The target is profilin from Oomycota.

Target sequence: MEGKTLRAANSSSNVLTDDASNNVTATEPVTLASLQESIKVHSEWVKHVVFDGEGKILASNVKPLEGEVAAFLKLFNKREDTMASGIVLLNEQYDVHRFHPPLVYGRRGDPSQEEGEGIAVCKVTQGSRTLCCLITYVYPTLSARAVPQLKEFCETQCKLL

Starting binder sequence: MEELVEEIEEIFEEFGKDWVADIYEDLVLYPKLSIEEIRELVKYIKNPRYQEEFLEYLRKISQ

Modelled complex:
């Protein structure tokens, strides 16, 4: 009994809807310079680090310590590990409160009204390319503002770089 | 307090009422406000539509 391995593999009748991606190619090109300018719009972002899937920093206003960027790349692997490890930036320990790939975020410091620093990391992929952006923000900026800003930035800028 | 109210109004202005649950959760986590403290904070929201949308959420979760 011979399997019918031969569906007519001529994909001649392309199905119809592949072309939604055409809208993406019509957007303004994103360069490293334009990406850096778009970061400046977010005055609420105290620190930022844009890095690729190999840990190469593409843009930042701080210098992470040795090993810190490599640890950021692991934040999206396993919820239990990320919740346990937290995030370390410039030797400051942040607790992770939310694990919702492509987003991981939390806070450090005393939970008083005027202290503490939020941290959020977003990961985007385009084909085989990975970019991540990490930001911090301080009182009175809430994660409910900073996190959706970060997600939009990553989707409209980092993903298209 | 005034700075937090302004922040909440900016979130409503930029992202709408769909984020009210996230605002509440942030306030509970940092700066660790109780629901009663949040209810007091909401009274200072200047935009009456945003204030009512937040109060509606608080009533819903107070069941």
């Amino acid at each position: 009994m011979e399997g019918k391995t031969l569906r007519a593999a001529n994909s001649s009748s392309n199905v119809l809807t592949d072309d939604a991606s055409n809208n993406v190619t019509a957007t303004e090109p994103v360069t490293l310079a334009s990406l850096q300018e778009s970061i400046k719009v977010h005055s609420e972002w105290v620190k930022h680090v844009v890095f690729d899937g190999e840990g190469k920093i593409l843009a930042s206003n701080v210098k992470p310590l040795e090993g810190e960027v490599a640890a950021f790349l692991k934040l999206f692997n396993k919820r239990e590990d990320t919740m346990a490890s937290g995030i370390v930036l410039l030797n400051e320990q942040y607790d992770v409160h939310r694990f919702h790939p492509p987003l991981v975020y939390g806070r450090r410091g005393d939970p008083s009204q005027e202290e503490g620093e939020g941290i959020a990391v977003c990961k985007v992929t385009q084909g085989s390319r990975t970019l991540c952006c990490l930001i911090t923000y301080v009182y009175p900026t809430l994660s409910a503002r900073a996190v959706p800003q970060l997600k939009e930035f990553c989707e409209t800028q980092c993903k298209l770089l | 307090m005034e700075e937090l109210v302004e922040e909440i109004e900016e979130i409503f202005e930029e992202f709408g009422k769909d984020w009210v649950a996230d605002i509440y959760e942030d306030l509970v986590l940092y700066p660790k406000l109780s629901i009663e403290e949040i209810r007091e904070l909401v009274k200072y929201i200047k935009n009456p539509r945003y204030q009512e949308e937040f109060l509606e959420y608080l009533r819903k979760i107070s069941q």

Every structure and effect described here is a model's prediction, plausible but not verified by experiment.

## Design 1: I11D and W19D

The binder's I11 rests against the target's L142, A144 and R145, and its W19 against P148. Could I11D with W19D give a tighter predicted hold than the parent sequence (the best so far, here the starting binder)?

Prediction: No, a much looser hold.

The model cannot place this variant reliably. Short, charged aspartates probably make poor substitutes for large nonpolar side chains on this largely greasy surface, though either change could be responsible.

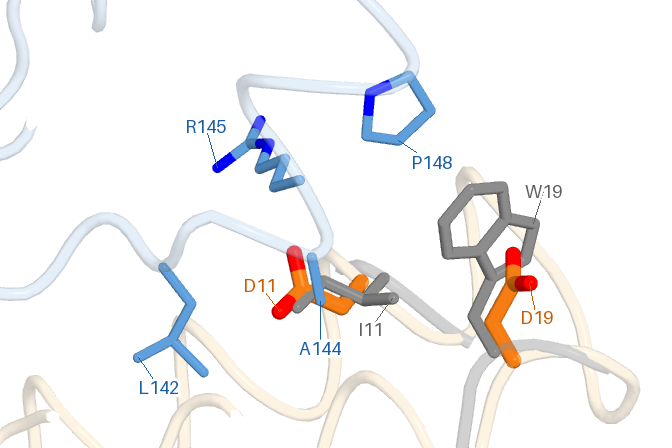
I11D and W19D overlaid on the parent's pose near the target's L142, A144, R145 and P148, with old side chains gray, new ones orange and target residues blue. Here and below, any dashes link polar atoms that lie close in one sampled model; some don't hold up in repeat predictions, and the text doesn't count them.

## Design 2: Y44L

Y44, in the binder's third helix, makes no consistent contact with the target. How does Y44L stack up against the parent sequence on predicted binding?

Prediction: Roughly level.

Leucine also stays clear of the target, which probably explains the indifference. The binder's E3 no longer sits near the target's E114, with no evident benefit. The parent sequence stays.

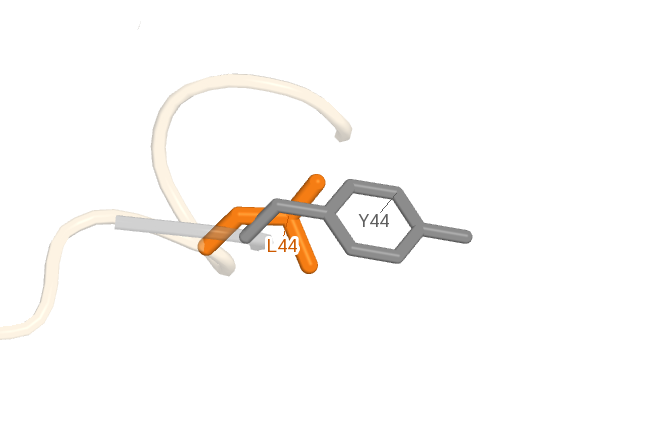
Y44L, with no target residue near enough to draw.

## Design 3: E10Q and L27Q

The binder's E10 forms a salt bridge with the target's R145, and its L27 touches L142. By the model's estimate, does E10Q with L27Q strengthen, weaken or preserve binding?

Prediction: Weakens it greatly, by this estimate.

No dependable complex emerges. A polar glutamine at 27 may disrupt hydrophobic packing around the binder's second helix, but its effect cannot be separated from that of E10Q.

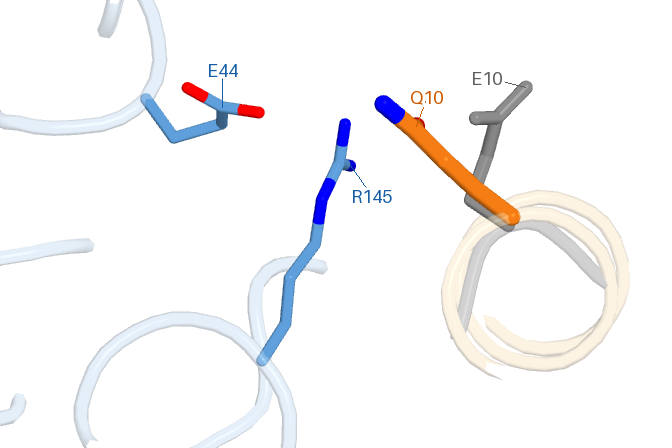
E10Q overlaid on the parent's pose, with the target's E44 and R145.

## Design 4: I11S

I11 extends from the binder's first helix toward the target's L142, A144 and R145. Does I11S favor or disfavor predicted binding?

Prediction: It disfavors binding.

Serine hydrogen-bonds to the backbone of the target's A144 but loses isoleucine's packing. Elsewhere, the binder's D22 and D26 gain hydrogen bonds to Y105 and S143, and its W19 reaches V147, while its L27 leaves L142. The new bonds apparently cannot replace a well-fitted nonpolar side chain at 11.

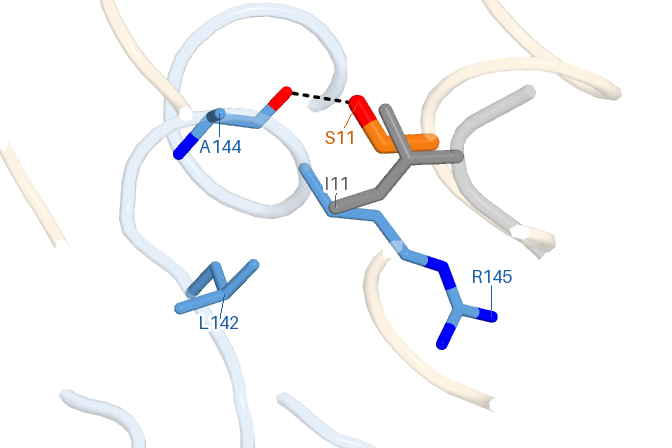
I11S beside the target's L142, A144 and R145.

## Design 5: E3K and P31L

The binder's E3 touches the target's P140 and lies near the like-charged E114, while its P31 only grazes P111 and S112. Were the binder to carry E3K and P31L, how would it fare against the target?

Prediction: Likely better than the parent sequence.

K3 keeps the P140 contact without the repulsion, and L31 settles against the target's Y139. The binder's L4 picks up L142, while its L27 and L29 lose their contacts. Charge relief and leucine's longer nonpolar reach could both contribute. This becomes the parent sequence.

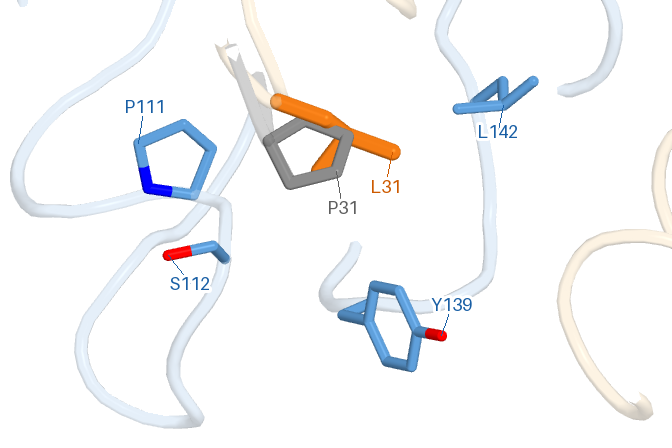
P31L near the target's P111, S112, Y139 and L142, with the earlier binder overlaid on the variant's pose.

## Design 6: L29K and L31P

The binder's L29 now has no regular partner on the target, while its L31 leans on Y139. Could L29K with L31P tighten the predicted hold?

Prediction: No, a looser hold.

K29 reaches the target's H97 but brings positive charge near R98. P31 gives up Y139 and merely brushes P111. Both repulsion and lost packing are plausible costs, and the variant is dropped.

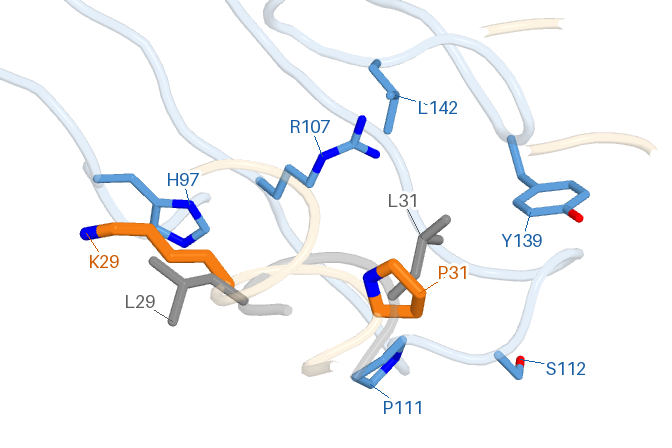
L31P and L29K with the target's H97, R107, P111, S112, Y139 and L142.

## Design 7: E7Y and D26F

The binder's E7 lies along the target's P140, T141 and L142, hydrogen-bonding to the L142 backbone and forming a salt bridge with R145. Its D26 touches L142 and S143 and hydrogen-bonds to the backbone of S143 and A144. How does E7Y with D26F compare with the parent sequence on predicted binding?

Prediction: Far behind it.

The model finds no convincing placement. Small carboxylates are good acceptors for exposed backbone NH groups, and bulky rings probably cannot take over that job. Either loss might be enough.

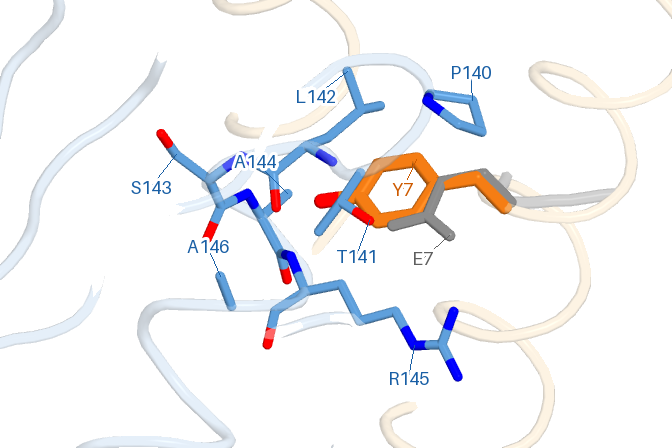
E7Y overlaid on the parent's pose, with target residues P140 through A146.

## Design 8: I11F and Y30W

The binder's I11 meets the target's L142, A144 and R145, and its Y30 lies against R107 and P111. Is I11F with Y30W estimated to strengthen, weaken or preserve binding?

Prediction: Weakens it sharply, by this estimate.

The binder's position becomes uncertain. Both replacements are larger than the originals, so crowding at one or both sites is a reasonable guess.

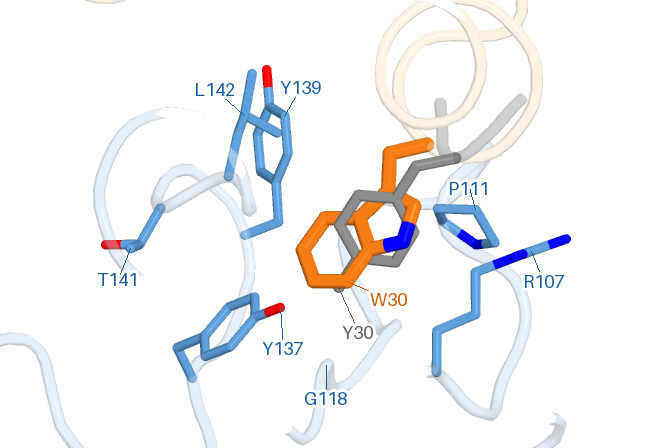
Y30W with the target's R107, P111, G118, Y137, Y139, T141 and L142.

## Design 9: F15Y and L27V

The binder's F15 covers R145, P148 and Q149 on a target helix, while its L27 now makes no lasting target contact. Does F15Y with L27V favor or disfavor predicted binding?

Prediction: It disfavors binding.

Y15 retains only P148, and V27 stays off the target. The binder's E14 loses its salt bridge to R145 and its Y30 loses P111, despite gains at W19 and D22. The added hydroxyl may shift the ring, or the smaller valine may alter the binder's own packing.

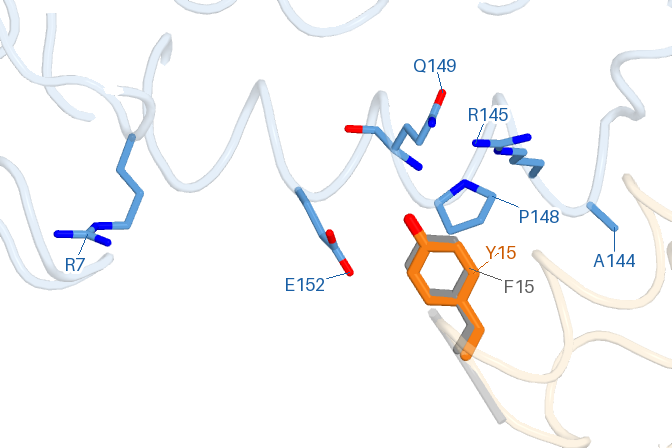
F15Y with the target's R7, A144, R145, P148, Q149 and E152.

## Design 10: I11L and E25K

The binder's I11 nestles against the target's L142, A144 and R145, and its E25 forms a salt bridge with R98. With I11L and E25K, how would the binder fare?

Prediction: Likely much worse than the parent sequence.

No trustworthy pose results. Lysine would turn the attraction to R98 into repulsion, and leucine's different branching may fit poorly at 11. The pairing leaves their shares unknown.

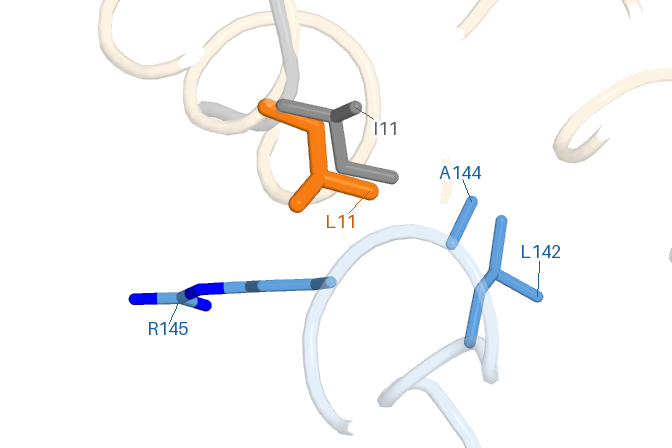
I11L overlaid on the parent's pose, beside the target's L142, A144 and R145.

## Design 11: L27F and Y30F

The binder's L27 has no stable target contact, and its Y30 rests on the target's R107 and P111. Could L27F with Y30F give a tighter predicted hold?

Prediction: No, a looser hold.

F27 reaches the target's L142, and F30 adds H97 to its existing partners. The binder's W19 and D22 gain contacts too, but its L4 loses L142 and its F15 loses R145. The contacts offer no clear explanation, though the missing tyrosine hydroxyl or extra bulk at 27 may matter.

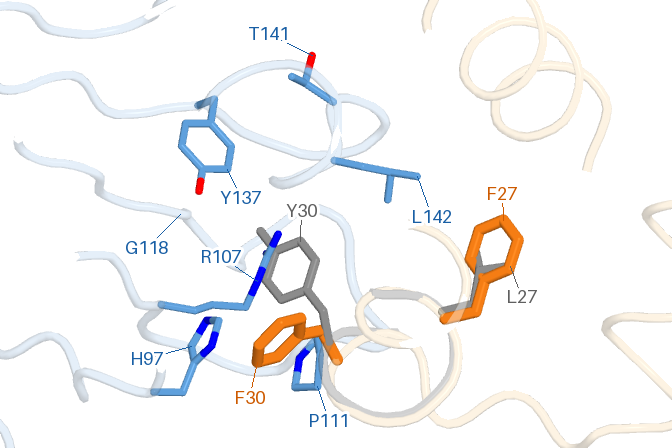
Y30F and L27F with the target's H97, R107, P111, G118, Y137, T141 and L142.

## Design 12: E13F and D26W

The binder's E13 does not regularly touch the target, while its D26 hydrogen-bonds to the backbone of S143 and A144. Where does E13F with D26W stand against the parent sequence on predicted binding?

Prediction: Far behind it.

The model cannot settle on a complex. D26W is the likelier cause, since it replaces a compact hydrogen-bond acceptor with a large ring, although E13F is not tested alone.

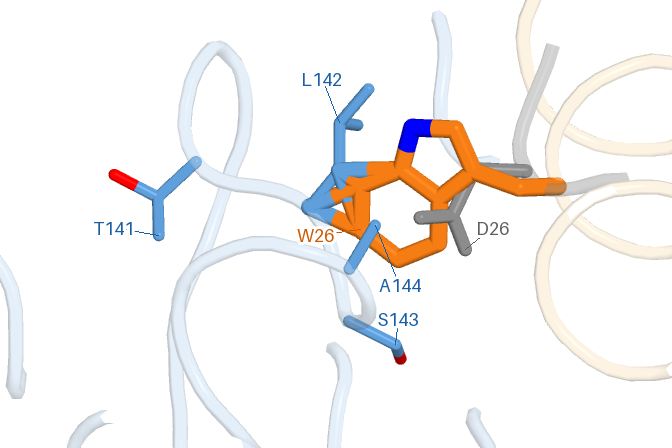
D26W with the target's T141, L142, S143 and A144.

## Design 13: E10K

In the current parent sequence, E10 touches the target's R145 without forming a salt bridge. What is the best estimate for E10K: stronger, weaker or preserved binding?

Prediction: Stronger, by this estimate.

K10 still lies against R145 despite their like charges, so the contacts do not explain the gain. Evidently this position need not be acidic, which casts more suspicion on L27Q in design 3. E10K joins the parent sequence.

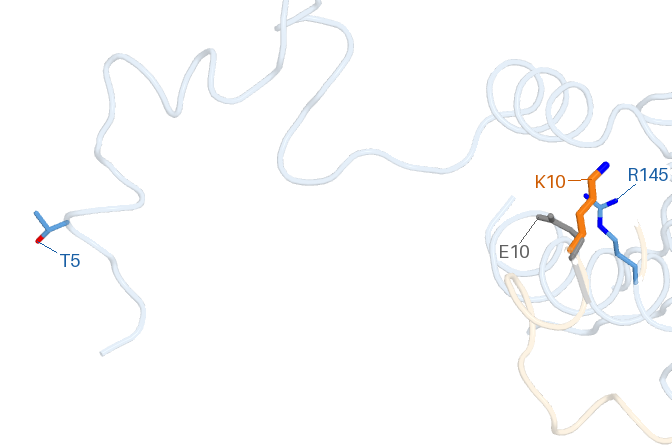
E10K with the target's T5 and R145.

## Design 14: I8F and E14Q

The binder's I8 only skims the target's L142, and its E14 forms a salt bridge with R145. Does I8F with E14Q favor or disfavor predicted binding?

Prediction: It disfavors binding.

F8 finds no consistent target partner, and Q14 has only faint contact with R145 and Q149. The binder's D26 gains a salt bridge to R107, apparently without compensating. Losing the charge at 14 is a plausible cause, though F8 could also disturb the fold.

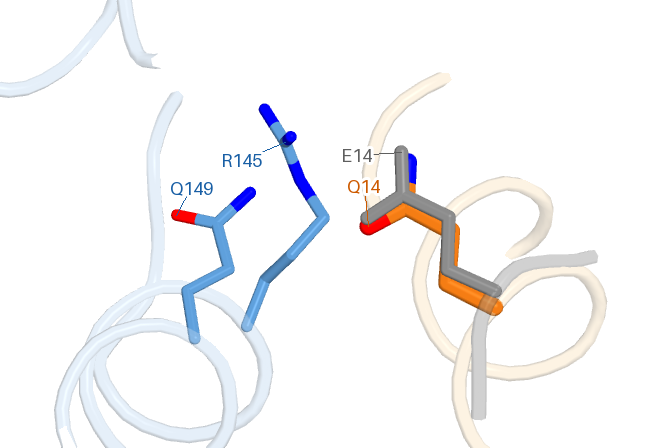
E14Q with the target's R145 and Q149.

## Design 15: I23L and Y57F

The binder's I23 lightly brushes the target's L142 and A144, and Y57, in its fourth helix, is away from the interface. Carrying I23L and Y57F, how would the binder fare?

Prediction: Likely better than the parent sequence.

L23 makes the same light contacts, and F57 stays off the target. The binder's D22 gains a hydrogen bond to Y105, while its L4 and I11 lose L142. The benefit may be indirect, through the binder's internal packing. Both changes are carried forward.

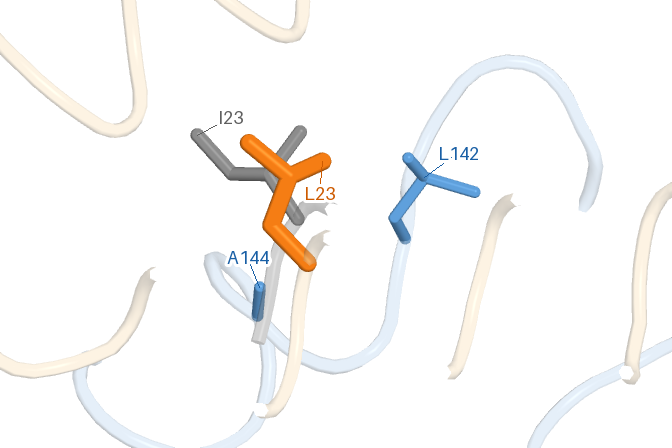
I23L beside the target's L142 and A144.

## Design 16: E7Y and L31E

The binder's E7 runs along the target's P140 to L142, hydrogen-bonding to the L142 backbone and pairing with R145. Its L31 rests on P111 and Y139. Could E7Y with L31E tighten the predicted hold?

Prediction: No, a far looser hold.

The model yields no reliable arrangement. Tyrosine would forfeit the carboxylate interactions at 7, and glutamate would put a charge against a nonpolar patch. Both designs containing E7Y fare badly, but neither isolates it.

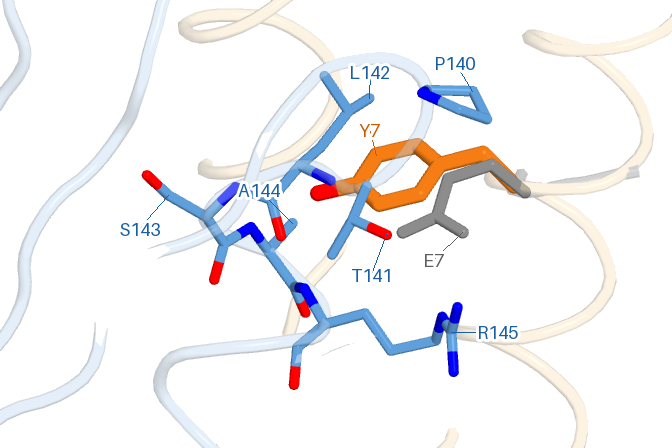
E7Y overlaid on the parent's pose, with target residues P140 through R145.

## What the target wants

The best binder is design 15, carrying E3K, E10K, I23L, P31L and Y57F. It is predicted to bind far better than the starting sequence, with a confidently modelled interface.

Final binder sequence: MEKLVEEIEKIFEEFGKDWVADLYEDLVLYLKLSIEEIRELVKYIKNPRYQEEFLEFLRKISQ

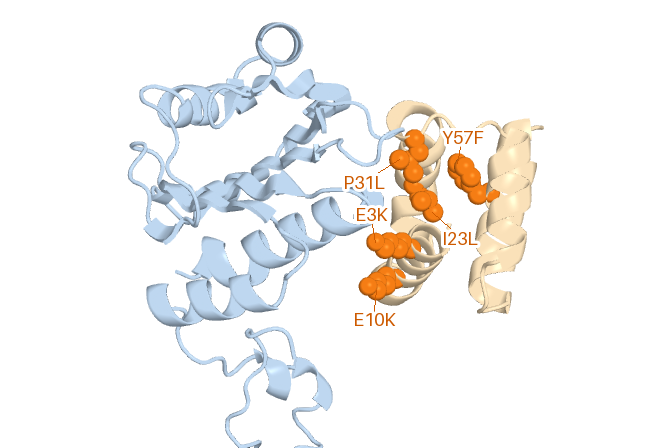
The final complex, with the target pale blue, the binder pale orange and side chains that differ from the start as orange spheres.

The predictions favor a binder whose first two helices grip the target from Y139 to Q149, with acidic side chains in specific places. The binder's E7 and D26 hydrogen-bond to the backbone of L142 to A144, its E7 and E14 pair with R145, and its E25 pairs with R98. Its D22 adds a hydrogen bond to Y105. Acid is not needed everywhere, as the best design has lysine at 3 and 10.

Around these polar anchors, the model prefers well-fitted hydrophobic groups: the binder's I11 against A144 and R145, its F15 and W19 around P148, and its L31 against P111 and Y139. Its Y30 lies on R107 and P111 and, in the final complex, hydrogen-bonds to the backbone of G116 and E117. Leucine is the best-supported choice at binder positions 23 and 27, despite little direct contact.

The predictions argue against aromatic rings at binder positions 7 and 26, replacing I11, positive charge facing the target's R98, and proline or glutamate at binder position 31. Most of these warnings come from paired changes, so they are less certain than the isolated results for I11S and E10K.